Nanobody designs against a Corynebacterium dentalis DUF6985 domain-containing protein

Target sequence: MAPLDLEIHVEISDLEEDNEAKATEAIRNFRALPANALEAATNATFDYYKDFANEFADDEDVQEWLPQIEEPAKVWEHVNFPDYAVAQPGYEDDSPWYVVLECECDWEEKQGLQLVFRNGSEITEAGEYDGLPDWSDDMHDASGDGPYKN

Starting nanobody, numbered sequentially along the chain: QVQLVESGGGLVQAGDSLRLSCAASGRTYGLRIMGWFRQALGKEREFVAVIRLLSGKTYYTDSVKGRFTISRDNAKNTVYLQMNSLKPEDTAVYYCARFRFWDDIDSDDDGDDYYWGQGTQVTVSS

All structures and binding outcomes here were computed, and none was measured.

Design 1. For the variant with Y to L at position 29 and L to H at position 54, predicted affinity declined from the start. Binder Y29 in CDR1 had rested against target F56, and binder L54 in CDR2 against the target's helical Y48, D51, F52 and E55. The variant could not be placed reliably, so the cost could not be assigned to either mutation.

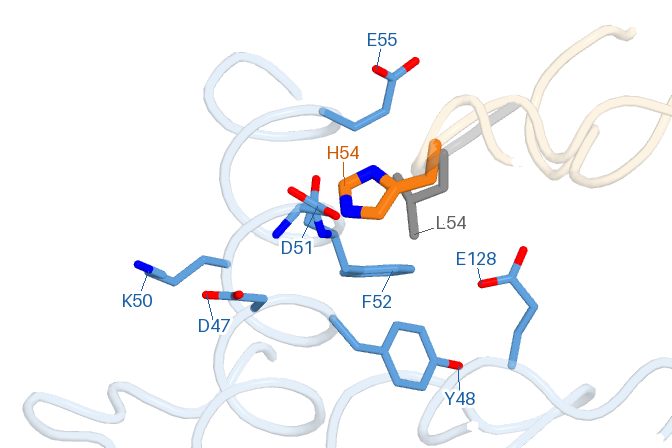
L to H at position 54, overlaid on the earlier pose near target Y48, D51, F52 and E55, with the old side chain gray, the new one orange and target residues blue. Dashes in these pictures mark polar contacts in a single prediction; the discussion ignores those that don't recur across predictions.

Design 2. Given Y to W at position 29 and Y to T at position 59, the model expected diminished binding. Binder Y59 in CDR2 had hydrogen-bonded to target E92 and lain against E92 and W135. Threonine may have been too short there, or tryptophan too bulky beside target F56, but no dependable pose emerged to distinguish these possibilities.

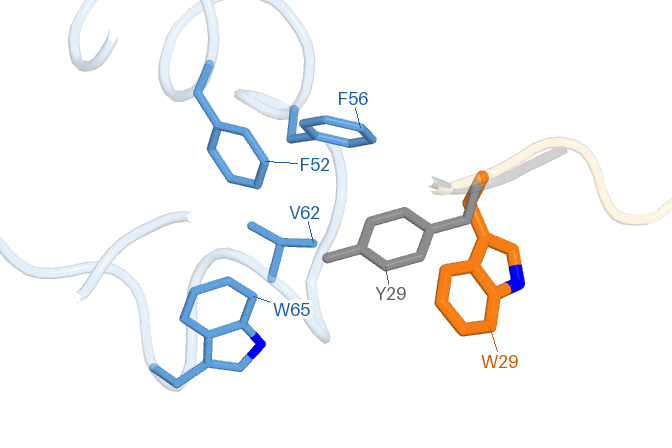
Y to W at position 29, overlaid on the earlier pose near target F52, F56, V62 and W65.

Design 3. With R to E at position 32 and R to Y at position 52, the binder ended up binding worse in the prediction. Binder R32 in CDR1 had formed a salt bridge with target E108, and binder R52 in CDR2 had paired with target E125 and D130. The new pose was uncertain. Removing both positive charges and adding a negative one plausibly suited this acidic surface poorly.

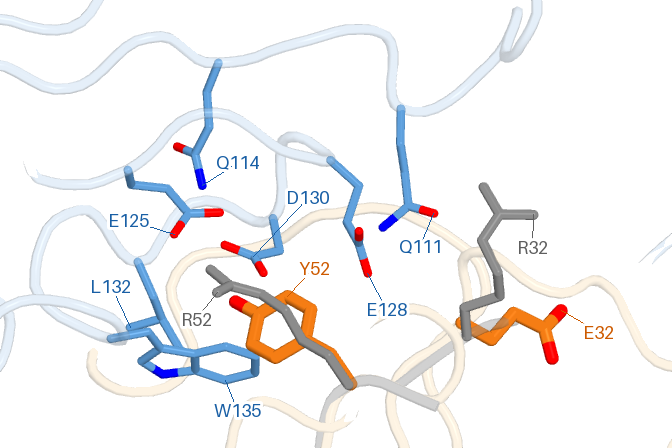
R to Y at position 52 and R to E at position 32, overlaid on the earlier pose near target Q111, E125, D130 and W135.

Design 4. R to M at position 52 and D to E at position 113 were evaluated together, and the result was a looser predicted binder than the running best. Methionine could preserve some of binder R52's contact with target W135, but none of its salt bridges. Glutamate kept the charge with which binder D113 in CDR3 had met target K110. Position 52 seemed the likelier cause, although no trustworthy complex was obtained.

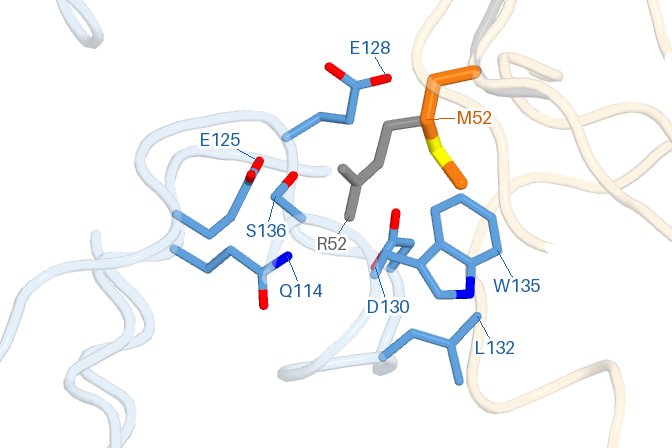
R to M at position 52, overlaid on the earlier pose near target E125, E128, D130 and W135.

Design 5. Next came R to K at position 32, alone. It hurt predicted binding. Besides pairing with target E108, the arginine had touched target F52 and hydrogen-bonded to Q111. Lysine left the pose unresolved, suggesting that positive charge alone did not reproduce what arginine did in this setting.

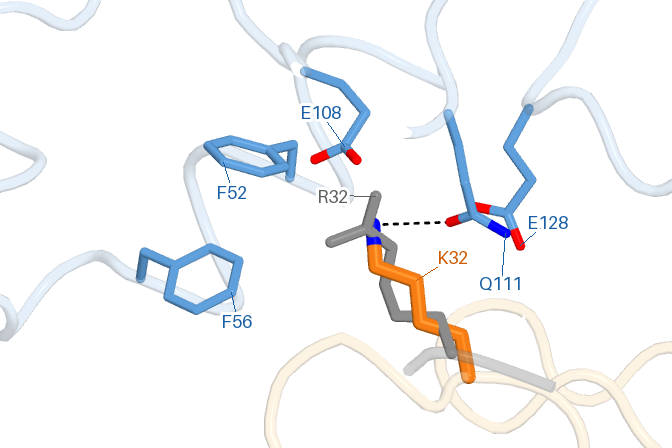
R to K at position 32, with target F52, F56, E108 and Q111.

Design 6. For the variant with L to Q at position 54, computed affinity declined. No reliable placement was found. Since this was the only mutation, it suggested that the patch around target Y48 and F52 preferred leucine's branched, nonpolar side chain to a polar amide, despite the acids nearby.

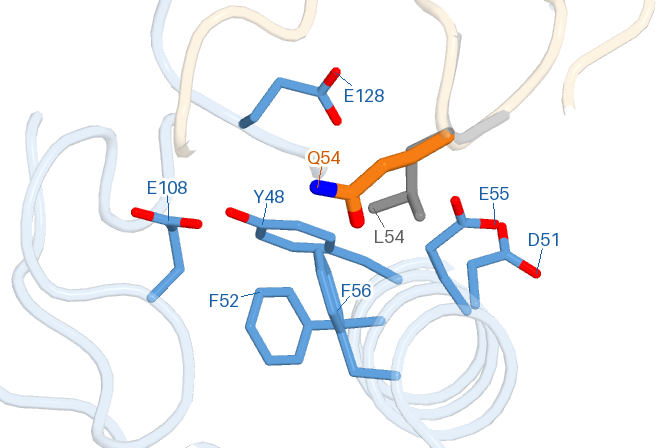
L to Q at position 54, overlaid on the earlier pose near target Y48, D51, F52 and E55.

Design 7. Given L to F at position 54 and K to S at position 57, the model expected weaker binding. Phenylalanine kept position 54 hydrophobic but enlarged it, while serine removed the charge behind the salt bridge from binder K57 in CDR2 to target E125. Either could have mattered, and the pose was too uncertain to tell. The starting nanobody remained the running best.

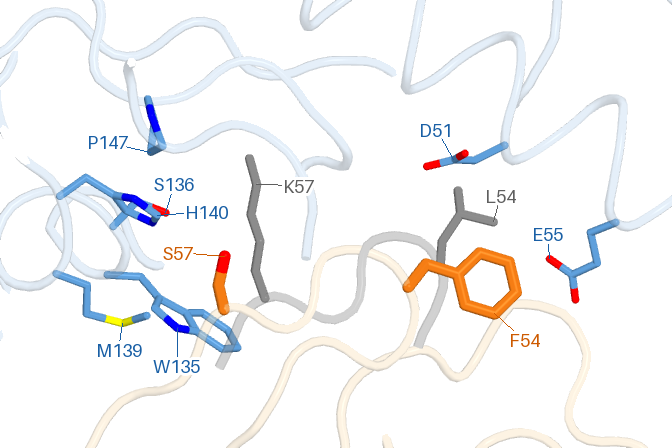
L to F at position 54 and K to S at position 57, with target D51, E55, W135 and M139.

Design 8. With Y to M at position 59 and D to R at position 103, the binder ended up with better predicted binding. Binder M59 gave up tyrosine's contacts with target E92, nestled against Y91, L132 and W135, and made a backbone hydrogen bond to D138. A flexible, nonpolar chain plausibly suited that hydrophobic cluster. In CDR3, binder D103 had only grazed target Y129 and G131, and R103 found no lasting partner, though its charge may have complemented the acidic target. Elsewhere, binder R52 gained a salt bridge and a hydrogen bond to target E128, while binder R32 lost its hydrogen bond to Q111. Neither mutation was tested alone, and both entered the running best.

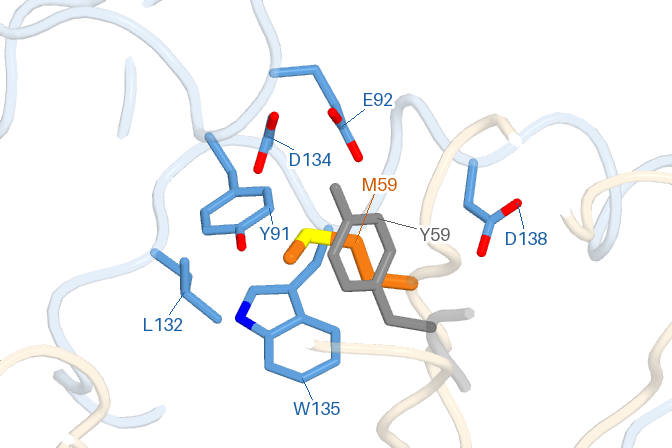
Y to M at position 59, with target Y91, E92, L132, W135 and D138.

Design 9. R to S at position 32 and L to Q at position 54 were evaluated next, giving a far looser predicted binder than the running best. Serine could not keep binder R32's salt bridge to target E108, and glutamine again put a polar group against the helical patch. No convincing pose resulted. Q54 had already been costly alone, so serine's share was unknown.

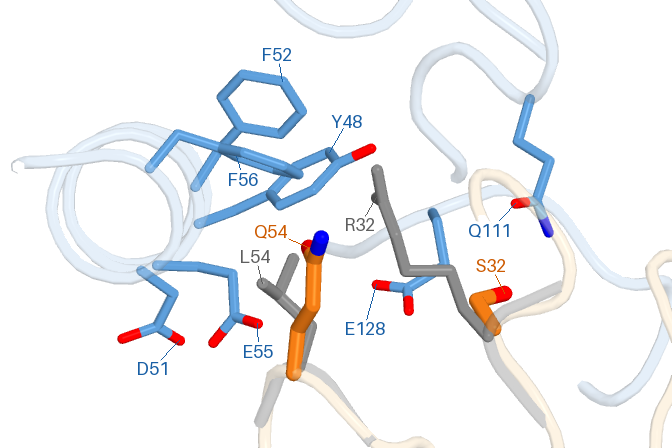
L to Q at position 54 and R to S at position 32, overlaid on the earlier pose near target Y48, F52, E55 and Q111.

Design 10. The next pair was L to F at position 54 and K to R at position 57. It hurt modelled binding severely. Binder K57 had been pairing with target E125 and leaning on W135. Both mutations kept the side chain's general chemistry while adding bulk, so shape may have been the problem, but the model offered no firm placement to confirm it.

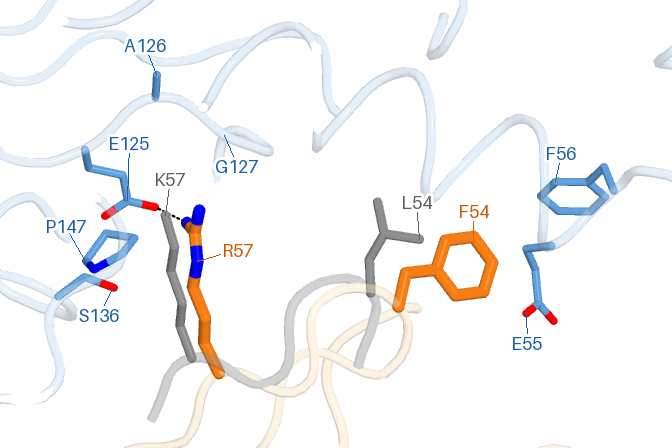
K to R at position 57 and L to F at position 54, with target E55, F56, E125 and S136.

Design 11. For the variant with V to I at position 50, predicted affinity improved. This CDR2 residue touched target W135 both before and after, and isoleucine's extra carbon probably filled the space against the indole ring better. Binder R32 also gained contact with target Q111, and new hydrogen bonds joined binder R100 to Q111 and binder N74 to target E55. I50 was carried into the running best.

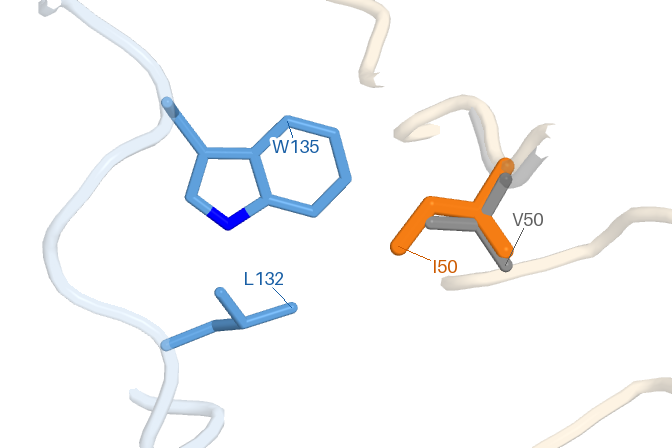
V to I at position 50, with target L132 and W135.

Design 12. Given R to K at position 52, the model expected greatly diminished binding. The arginine had bridged to target E125 and D130, hydrogen-bonded to the backbone of E128, and lain against E128 and W135. With lysine, the complex could not be modelled with confidence. Arginine's broad guanidinium group probably served these neighbors together better than a single amino group could.

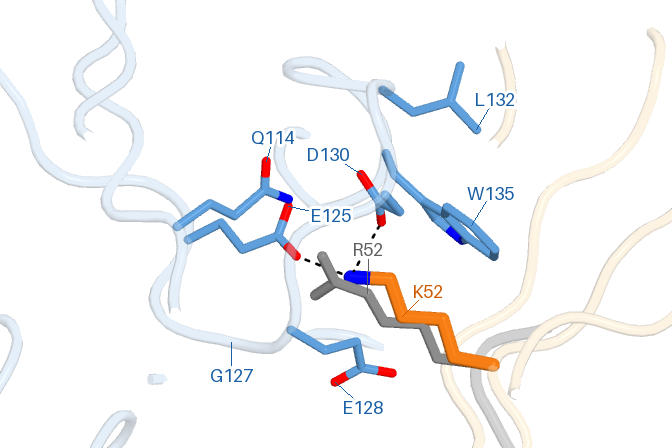
R to K at position 52, with target E125, E128, D130 and W135.

Design 13. As for I to L at position 51 with K to R at position 57, the binder ended up far worse in the prediction. Binder I51 in CDR2 had only brushed target W135, so any effect there may have been on the binder's own shape. R57 had now appeared in two unfavorable pairs, which cast suspicion on its fit beside target E125 and W135. It was never isolated, however, and this pose was also unreliable.

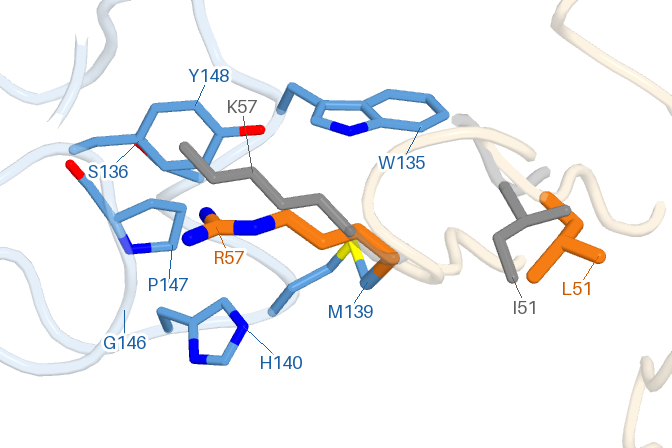
K to R at position 57 and I to L at position 51, with target W135, S136, M139 and H140.

Design 14. G to D at position 30 and R to I at position 32 were evaluated together, and the result was a far tighter predicted binder than the running best. Binder G30 had scarcely reached target Q111, whereas D30 formed a salt bridge with target K110. Binder I32 gave up arginine's contacts with target E108 and F56 and only skimmed Q111. The pose shifted, bringing binder L31 onto target E55 and F56 and binder L54 onto E128. Binder Y29 left target F56, M59 left L132, and N74 lost its bond to E55. The new charge pair and the reseating of CDR1 plausibly outweighed these losses, so R32's salt bridge was evidently dispensable in this pose. Both mutations joined the running best.

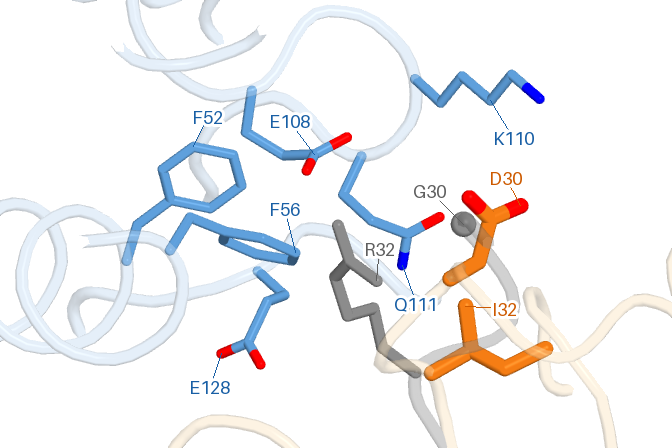
R to I at position 32 and G to D at position 30, with target F56, E108, K110 and Q111.

Design 15. Then came R to F at position 52 and R to Q at position 100. The pair hurt predicted binding badly. Binder F52 still touched target E128 and D130 but lacked arginine's salt bridges and its contact with W135. Binder Q100 in CDR3 removed a like charge near target K110 and kept a backbone hydrogen bond to Q111, but lost the other contacts with Q111. As the pose moved, binder L31 and I33 lost their partners, while binder R27 paired with target D59 and D61. Leaving the acidic cluster without its arginine was probably the larger cost.

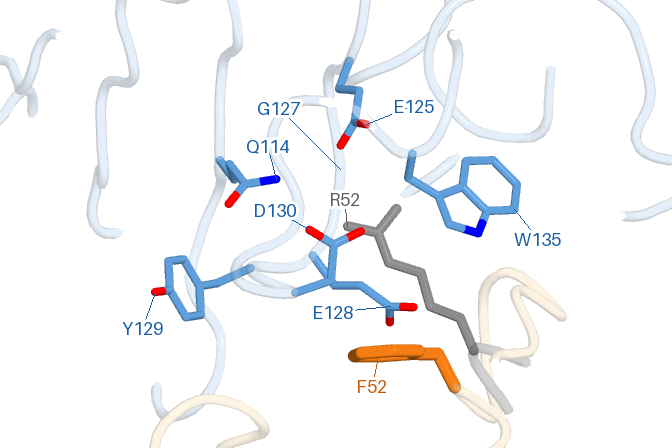
R to F at position 52, with target E125, E128, D130 and W135.

Design 16. For the variant with I to R at position 32 and F to G at position 101, computed affinity declined. Binder R32 regained target E108 and F56, but in the shifted pose binder L31 left E55 and F56, and binder L54 left D51. In CDR3, binder F101 had covered target Y129 and D130, while glycine hardly reached D130. Both the lost aromatic contact and the displacement of L31 could have contributed.

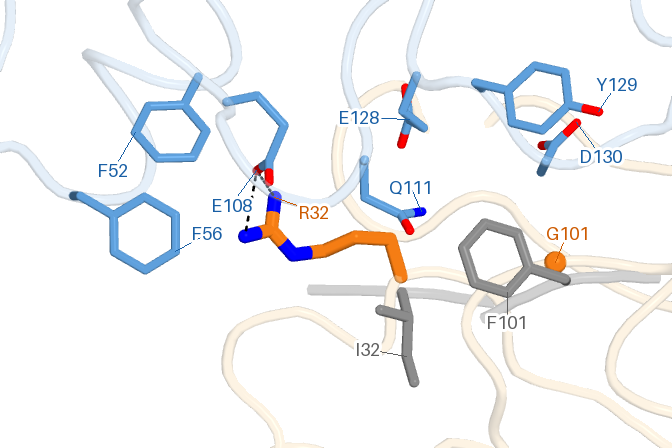
I to R at position 32 and F to G at position 101, with target F56, E108, Y129 and D130.

Design 17. Given I to R at position 32 and R to K at position 52, the model expected reduced binding. Binder K52 held a pose this time and kept most of arginine's partners, but lost the salt bridge and packing with target E128. Binder R32 paired with target E108 and touched F52. The pose shifted and binder L31 again left target E55 and F56, suggesting that arginine at position 32 competed with it for that patch.

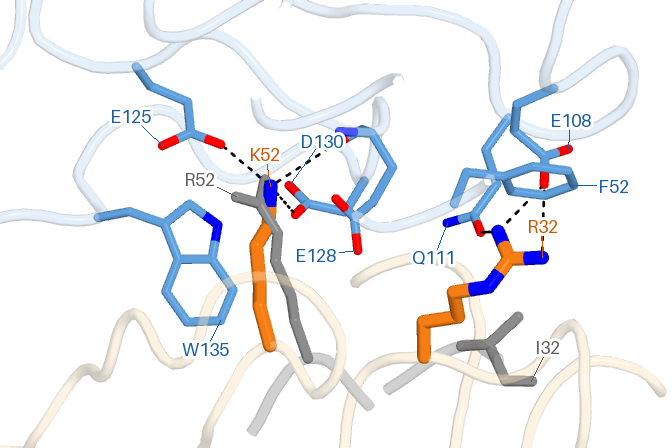
R to K at position 52 and I to R at position 32, with target E108, E125, E128 and D130.

Design 18. With L to T at position 54 and W to T at position 102, the binder ended up with far worse predicted binding. Binder W102 in CDR3 had lain against target Y91 and L132, with a backbone-to-backbone hydrogen bond to D130. Threonines probably left both this site and the helical patch at binder position 54 underfilled, though no credible pose was available to inspect.

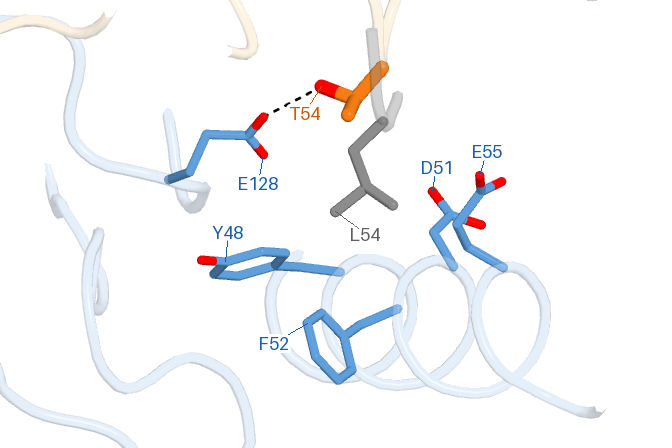
L to T at position 54, with target Y48, D51, F52, E55 and E128.

The best overall was design 14, which carried G to D at position 30, R to I at 32, V to I at 50, Y to M at 59 and D to R at 103. It was predicted to bind far better than the start, with moderate confidence in its interface.

Final sequence: QVQLVESGGGLVQAGDSLRLSCAASGRTYDLIIMGWFRQALGKEREFVAIIRLLSGKTMYTDSVKGRFTISRDNAKNTVYLQMNSLKPEDTAVYYCARFRFWRDIDSDDDGDDYYWGQGTQVTVSS

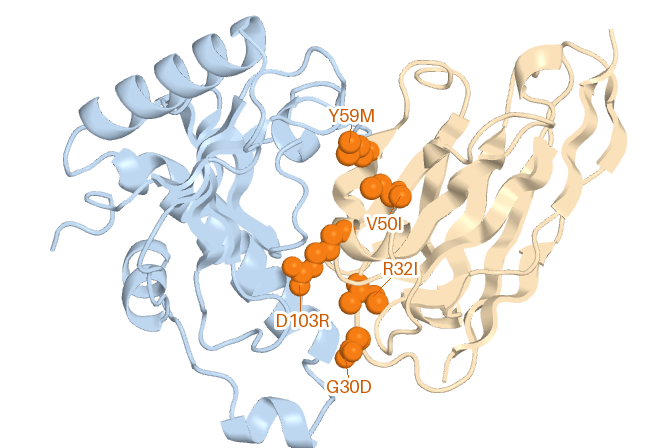
The whole final complex, with the target pale blue, the binder pale orange and the side chains that differ from the start as orange spheres.

Against this target, the predictions favored arginine at binder position 52 for the acidic cluster of target E125, E128 and D130, supported by lysine at binder position 57. They favored nonpolar side chains around target W135, supplied by binder I33, I50 and M59, and leucine at binder position 54 against target Y48 and F52. Aromatic binder F101 and W102 covered target Y129, Y91 and L132, and binder R100 bonded to target Q111, although these were only ever changed alongside other positions. In CDR1, the preferred combination was an acid at position 30 facing target K110 and isoleucine at 32, with binder L31 on target F56.

The predictions argued against replacing binder R52, even with lysine, and against a polar side chain at position 54. More tentatively, since the evidence came from paired mutations, they disfavored phenylalanine at 54, serine or arginine at 57, small residues at 101 and 102, and restoring arginine at 32 once D30 was present.